Student: The target is a helix-turn-helix DNA binding domain protein from Omegavirus, with this sequence: MSLTDRLAARRQYATLSNNGCATCKWLATRSNQERADIDAWIDAGLSLTPLHEECVAEGLPVGLSAFTGHVRKCHKR

The starting antibody Fv, numbered sequentially along each chain, is: VH: EVQLVQSGAEVKKPGESLRISCKGSGYTSPNDFIEWVRQMPGKGLEWMGDINPDNSITTYSPSFQGHVTISADKSISTAYLQWSSLKASDTAMYYCARDEVTLGRVLDYWGQGTLVTVSS VL: DIVMTQTPLSLPVTPGEPASISCKSSQSLLSSYSGRNLLTWYLQKPGQSPQLLIYWASNRASGVPDRFSGSGSGTDFTLKISRVEAEDVGVYYCQNTLSDPDTFGQGTKLEIK

Co-folded model of the target and the binder:
């Protein structure tokens, strides 16, 4: 992996973790594939309740209300 | 194909309660938020708040917090805006609109509006 | 609250001529995360509900004619109509969608003179 690739990955993590949203900070700790899978679930219009349950099982530290707020103001923005 | 059909015009007196509705049809998804927008006579548009109809999580504009209640019944694809005690200053057109989740905060379909008139 | 200021408030135009509407925000609408300008344009034709024209400052919504274009970044945004048609009359609104409350501009009434 090139230096350019490694710096791009580190920049992506720093950007996600610095936005002040606890869900965004947790997403910064996930792989690119995991974030893509979460985005695809949301973009397919599926219920947030089961998605939130699975994310909590993986250590997401927020309740459904805060997770819904993340989708509302952070998703694809 | 996506439609939002609002309940009919209302004529009310100050102090009365009111609930108006916004029913969605066509393609809708659980993550499409429903937003409410007020337009006072001869004035511009004001964002009031929104709801996720699947889980009923709501957000209010500070100007409307405590003055209205936004709710939803997902079993009938319907969102509601309600007042427990109307004021003359609540006279306005009220719109609901769909906030499509893939764009975020972009209102791509609007209801036809509900005119609420509050006068003694 | 982000204040959205539109100019002019009234815009009489001869059919076939170009029109330009300015929208200025009190804070930058540029998202540092996506690189998008979170600014939306709506048209409210007489007696109708608002309709989406432009999202993310420059993206035309489905079905919007290509004579409509949006541009700008940060705090300064412009909606242009290359050749105004009679069906374009109404009130044009810009809206901040960066942060709550999602404030609208005051509106620009476009009319045929």
């Amino acid at each position: 992996m090139s230096l350019t690739d490694r710096l791009a990955a580190r920049r992506q993590y720093a950007t996600l973790s610095n936005n002040g949203c606890a869900t965004c900070k947790w997403l910064a700790t996930r792989s690119n594939q995991e974030r893509a899978d979460i985005d695809a679930w949301i973009d397919a219009g599926l219920s947030l309740t089961p998605l939130h349950e699975e994310c909590v099982a993986e250590g997401l530290p927020v309740g459904l209300s805060a997770f819904t707020g993340h989708v509302r103001k952070c998703h694809k923005r | 194909e996506v439609q939002l059909v609002q309940s009919g015009a209302e004529v009310k007196k100050p102090g009365e309660s009111l609930r108006i509705s916004c029913k969605g049809s066509g393609y809708t998804s659980p993550n499409d938020f429903i937003e409410w927008v007020r337009q006072m006579p001869g004035k511009g548009l004001e964002w009031m708040g929104d709801i996720n109809p699947d889980n009923s999580i709501t957000t209010y504009s500070p100007s409307f917090q405590g003055h209205v209640t936004i709710s939803a019944d997902k079993s009938i694809s319907t969102a509601y805006l309600q007042w427990s005690s109307l004021k003359a200053s609540d006279t306005a057109m009220y719109y609901c609109a769909r906030d499509e989740v893939t764009l975020g905060r972009v209102l791509d379909y609007w209801g036809q509006g509900t005119l609420v008139t509050v006068s003694s | 609250d982000i204040v959205m200021t539109q100019t002019p408030l009234s815009l009489p135009v001869t059919p076939g001529e170009p029109a330009s509407i300015s929208c200025k925000s009190s804070q930058s609408l540029l998202s540092s995360y996506s690189g998008r300008n979170l600014l939306t344009w709506y048209l409210q034709k007489p007696g109708q509900s608002p309709q989406l024209l432009i999202y993310w400052a420059s993206n035309r919504a489905s079905g919007v004619p290509d004579r409509f274009s949006g541009s700008g970044s940060g705090t300064d945004f412009t909606l242009k109509i290359s050749r105004v048609e009679a069906e374009d009359v109404g009130v044009y609104y810009c809206q901040n969608t960066l942060s709550d409350p999602d404030t609208f501009g005051q509106g620009t009434k476009l009319e045929i003179k």

Tutor: All structures and binding effects here are computed predictions, not measurements.

Student: True or false: in the first trial, asparagine in place of VL Asp100 would boost affinity for the target.

Tutor: False; predicted affinity goes down. The aspartate forms a salt bridge with target Arg72, while asparagine finds no lasting contact. The two are similar in shape, so the missing negative charge is the likely cause. The starting design remains the running best.

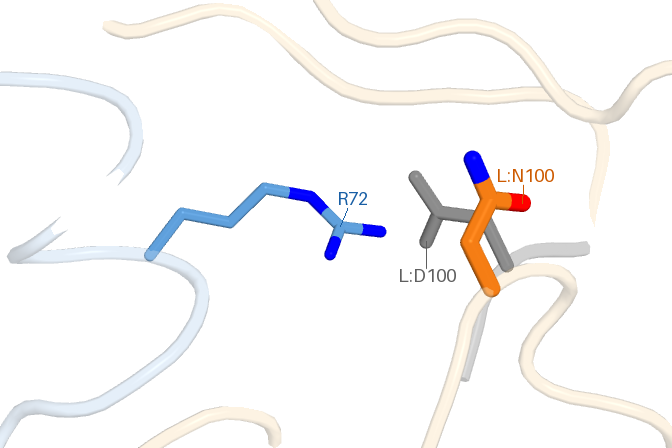
Asparagine (orange) in place of VL Asp100 (gray), with target Arg72 (blue). Throughout, dashed lines are the polar contacts of just the one model drawn; some don't hold up in repeat predictions, and the text doesn't count them.

Student: Take leucine in place of VH Asn55 with glycine in place of VH Arg105. Is the effect on affinity enhancing, neutral or detrimental?

Tutor: Strongly detrimental in the prediction. Asn55 hydrogen-bonds to target Thr68 and rests against Leu64, while VH Arg105 lies against target Arg72 and Arg77 despite sharing their charge. The variant cannot be placed reliably on the target, and neither mutation can be blamed separately.

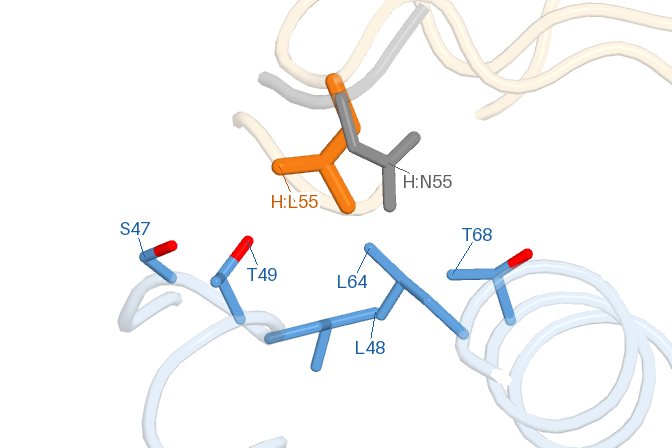
Leucine in place of VH Asn55, with target Ser47, Leu48, Thr49, Leu64 and Thr68.

Student: With phenylalanine in place of VH Asn31, does the antibody bind less or more avidly than the running best?

Tutor: Far less avidly, as modelled. Asn31 hydrogen-bonds to the target backbone at Ile42 and Leu46 and nestles against Gly45 and Leu48. No trustworthy arrangement emerges for the variant, but phenylalanine's ring cannot make those bonds and may be too bulky there.

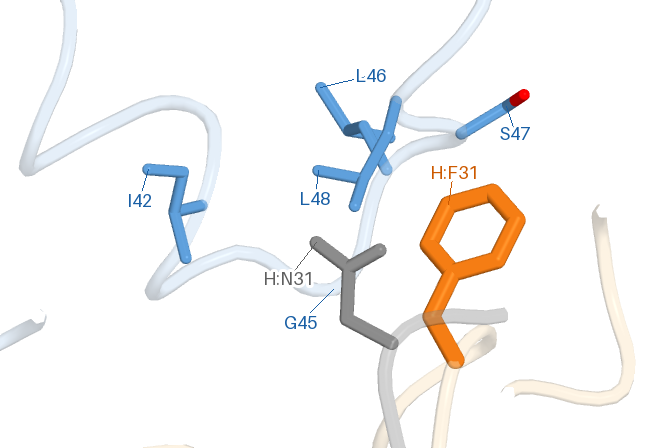
Phenylalanine in place of VH Asn31, overlaid on the earlier design's pose, with target Ile42 and Gly45 through Leu48.

Student: Is glutamate in place of VH Asp50 an upgrade?

Tutor: No, a large predicted downgrade. Both acids lie against target Arg72 and form a salt bridge with it, and VH Asp54 even gains packing with target Ser47. The contacts don't explain the loss, but keeping the charge is evidently not enough.

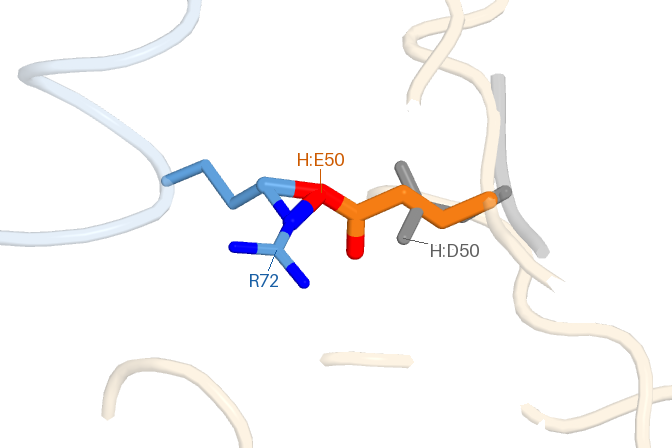
Glutamate in place of VH Asp50, with target Arg72.

Student: True or false: with aspartate in place of VH Asn52 and histidine in place of VL Ser99, the antibody no longer binds as well as the running best.

Tutor: True, it is expected to bind less well. Asn52 sits against target Thr68, whereas aspartate only grazes Thr68 and Leu48, and VH Asn31 loses its bond to the backbone of target Leu46. Neither residue at VL 99 keeps hold of the target. That points toward the aspartate, though this trial doesn't isolate it.

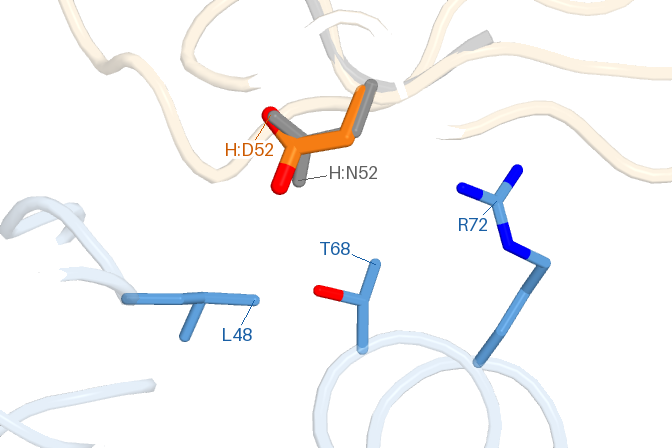
Aspartate in place of VH Asn52, with target Leu48, Thr68 and Arg72.

Student: True or false: arginine in place of VH Thr102 would raise affinity.

Tutor: False; computed affinity stays about level, so the mutation is not kept. Both side chains lean on target Asp43, and VH Asn31 adds a contact with target Ser47. Arginine could in principle pair with that aspartate, but no salt bridge appears, which may be why it brings no benefit.

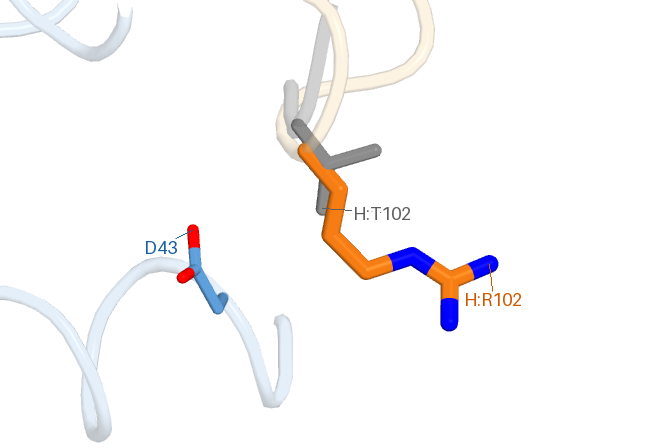
Arginine in place of VH Thr102, with target Asp43.

Student: How would you classify histidine in place of VH Asn52: enhancing, neutral or detrimental?

Tutor: Enhancing, by the prediction. Histidine keeps asparagine's contact with target Thr68 and also reaches Leu48. Its ring probably fills the space by those residues better than the smaller asparagine or aspartate. This variant becomes the running best.

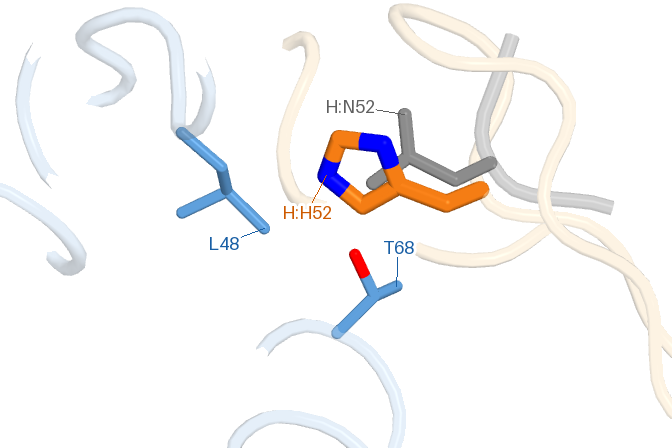
Histidine in place of VH Asn52, with target Leu48 and Thr68.

Student: Does adding tyrosine in place of VH Asn55 and glycine in place of VH Leu103 make it bind less or more avidly?

Tutor: It is predicted to bind much less avidly. Tyrosine leaves target Thr68 and Leu64 to bond with Ser47 and the backbone of Leu48 and Thr49, and glycine loses leucine's faint touch on target Arg77. The antibody shifts, gaining bonds to target Asn18 and Asn19 but parting VH His52 from target Leu48 and breaking the bond from VH Asp54 to target Ser47. The new contacts apparently don't repay the old, and either mutation could be responsible.

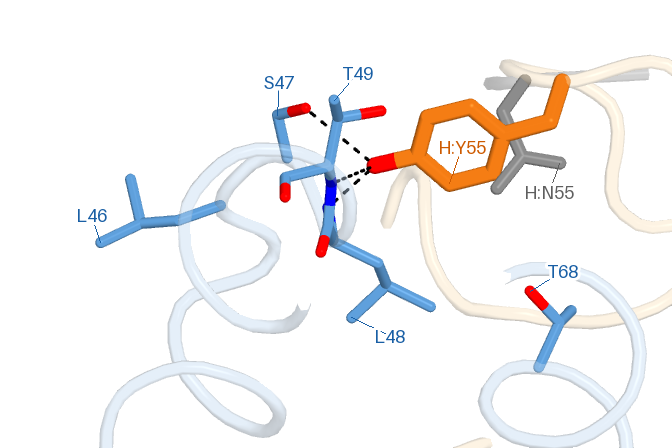
Tyrosine in place of VH Asn55, with the old binder overlaid on the new pose, beside target Leu46 through Thr49 and Thr68.

Student: Is glutamine in place of VL Leu38, together with asparagine in place of VL Asp100, an upgrade?

Tutor: No, it is modelled as a downgrade. Glutamine lies against target Arg77 as leucine does, but the salt bridge from VL 100 to target Arg72 disappears again. Since that asparagine is harmful alone in the first trial, it may account for this result too.

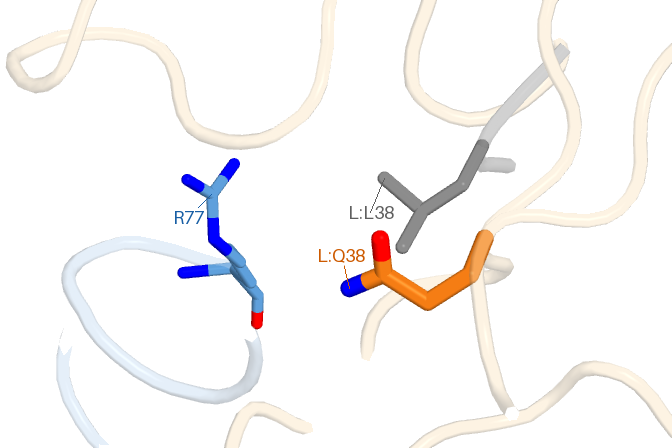
Glutamine in place of VL Leu38, with target Arg77.

Student: True or false: with isoleucine in place of VH Leu103 and glycine in place of VL Ser34, binding falls short of the running best.

Tutor: False; predicted binding is better now, and both mutations carry forward. Isoleucine, like leucine, only brushes target Arg77, and it also skims His75. Glycine gives up serine's side-chain contacts with target Arg77 but keeps the bond between their backbones. Elsewhere, VH Phe33 gains target Val71 and VL Tyr33 gains target Cys24, while VH Asn55 loses target Leu64. The gain may come from this repacking, but neither mutation can take sole credit.

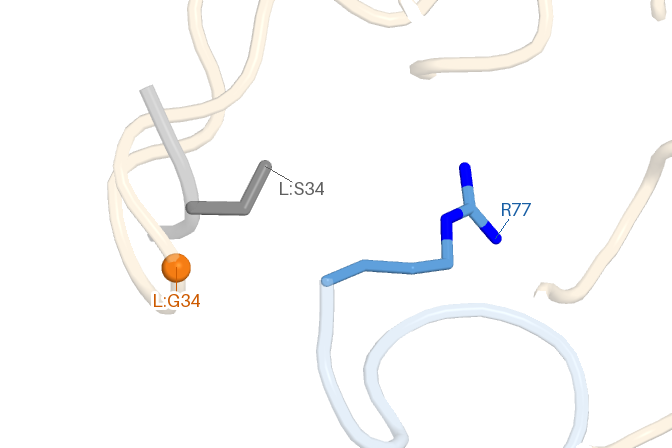
Glycine in place of VL Ser34, with target Arg77.

Student: True or false: tryptophan in place of VH Arg105 would boost affinity.

Tutor: False; computed affinity drops sharply. The arginine lies against target Arg72, Lys73 and Arg77, so removing its charge looks attractive. Tryptophan touches target Val71, Arg72 and Arg77 and bonds to the backbone of His75, but the antibody moves. Although VL Asp102 gains salt bridges, VH Thr59 loses target Arg72 and VL Tyr33 loses target Cys24. The rearrangement seems to cost more than any relief from repulsion.

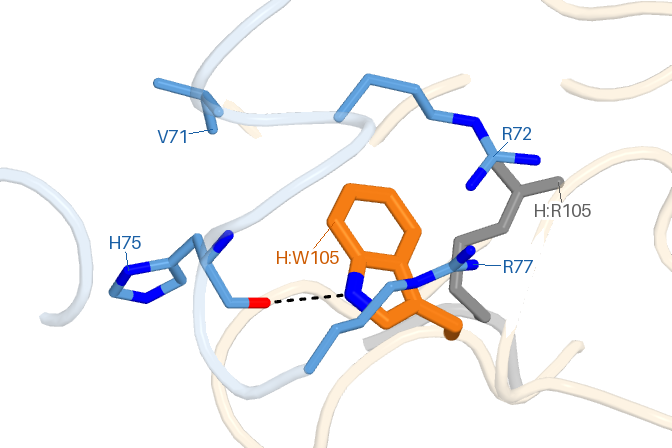
Tryptophan in place of VH Arg105, with the old binder overlaid on the new pose, beside target Val71, Arg72, His75 and Arg77.

Student: Is tryptophan in place of VL Thr97 enhancing, neutral or detrimental?

Tutor: Highly detrimental to predicted affinity. The threonine's backbone hydrogen-bonds to target Lys73 and Arg77, while tryptophan makes no stable contact. Its bulk plausibly disturbs the loop, which is one way a side chain can undo bonds made by the backbone.

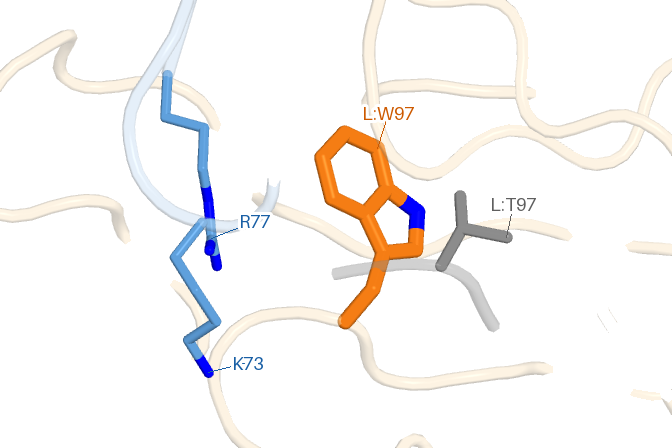
Tryptophan in place of VL Thr97, with target Lys73 and Arg77.

Student: Does the variant with lysine in place of VH Asn55 bind less or more avidly?

Tutor: Far less avidly, the prediction says. The hydrogen bond to target Thr68 gives way to one with Thr49. This time the position changes alone, and the result agrees with the leucine and tyrosine trials in suggesting that a short amide reaching Thr68 suits it.

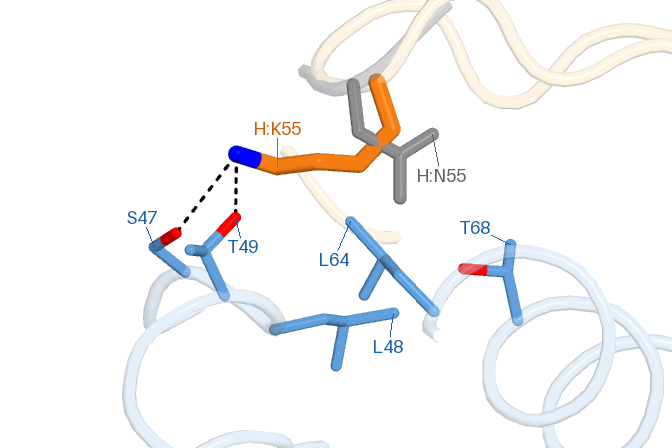
Lysine in place of VH Asn55, with target Ser47, Leu48, Thr49, Leu64 and Thr68.

Student: Is aspartate in place of VL Leu38, with tyrosine in place of VL Asp100, an upgrade?

Tutor: No, a steep downgrade is predicted. In the running best, Leu38 rests on target Arg77, and VL Asp100 forms salt bridges with target Arg72 and Lys73. The variant's placement is too uncertain to read contacts from. Losing those bridges is a likely factor, though the mutation at VL 38 may also hurt.

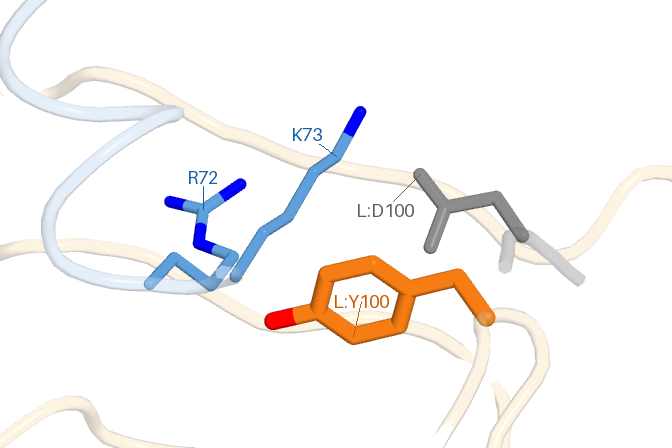
Tyrosine in place of VL Asp100, with target Arg72 and Lys73.

Student: True or false: with glutamine in place of VL Gly34, the antibody no longer binds as well as the running best.

Tutor: False; it is expected to bind better and becomes the running best. Glutamine keeps glycine's backbone bond to target Arg77 and adds packing against Lys76 and Arg77, and VL Tyr33 now meets that arginine too. A long, uncharged side chain probably suits this spot because it can lie along basic residues without repelling them.

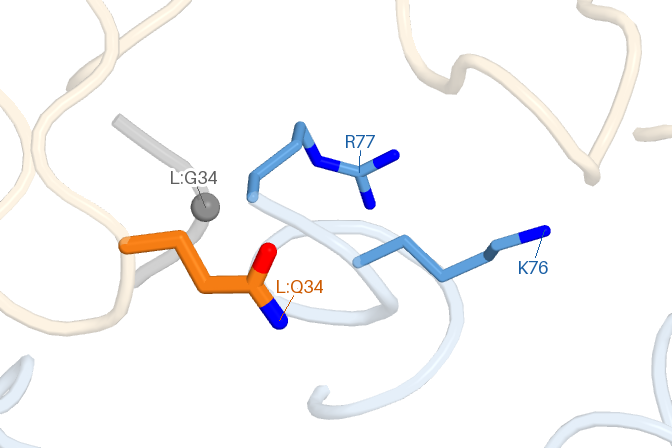
Glutamine in place of VL Gly34, with target Lys76 and Arg77.

Student: True or false: alanine in place of VH Gly104 would strengthen binding.

Tutor: False; modelled affinity falls. Glycine just grazes target Arg77, and alanine adds only glancing contacts with Val71, Arg72 and His75. VL Thr97 gains a backbone bond to target Arg77, but VH Ile103 loses its own, and VL Gln34 loses target Lys76. The loop may need glycine's small size or flexibility.

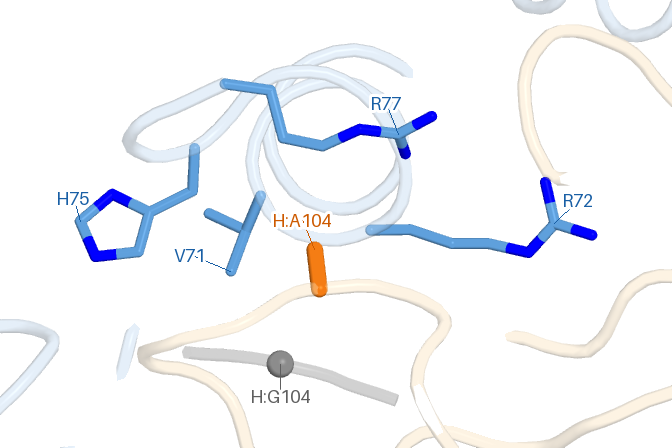
Alanine in place of VH Gly104, with target Val71, Arg72, His75 and Arg77.

Student: Which design is best overall?

Tutor: The one with histidine in place of VH Asn52, isoleucine in place of VH Leu103 and glutamine in place of VL Ser34. It is predicted to bind far better than the start, and its interface is modelled with confidence. Its sequence is: VH: EVQLVQSGAEVKKPGESLRISCKGSGYTSPNDFIEWVRQMPGKGLEWMGDIHPDNSITTYSPSFQGHVTISADKSISTAYLQWSSLKASDTAMYYCARDEVTIGRVLDYWGQGTLVTVSS VL: DIVMTQTPLSLPVTPGEPASISCKSSQSLLSSYQGRNLLTWYLQKPGQSPQLLIYWASNRASGVPDRFSGSGSGTDFTLKISRVEAEDVGVYYCQNTLSDPDTFGQGTKLEIK

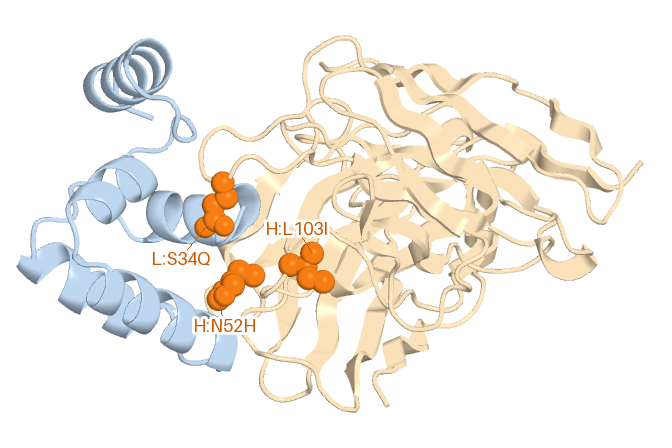
The whole final complex, with the target pale blue, the binder pale orange and the side chains that differ from the start as orange spheres.

Student: So what does this target want from a binder?

Tutor: The predictions favor acids facing the target's helical Arg72 and Lys73. Keep aspartate at VL 100, and at VH 50, where even glutamate does poorly. VH Phe33, VH Thr59, VL Asp102 and the backbone of VL Thr97 help hold the same patch.

Around target Ile42 to Leu48 and Thr68, they favor short hydrogen-bonding asparagines at VH 31 and 55, with a histidine ring at VH 52. At the target's terminal Lys76 and Arg77, they favor glutamine at VL 34, with VH Ile103 nearby, although the isoleucine's own contribution is not isolated.

VH 102 tolerates arginine without gain. The predictions argue against removing the charge at VL 100, lengthening VH Asn55, enlarging VH Gly104, or putting large aromatics at VH 31, VH 105 or VL 97. Added contact fares best here when the existing polar anchors stay in place.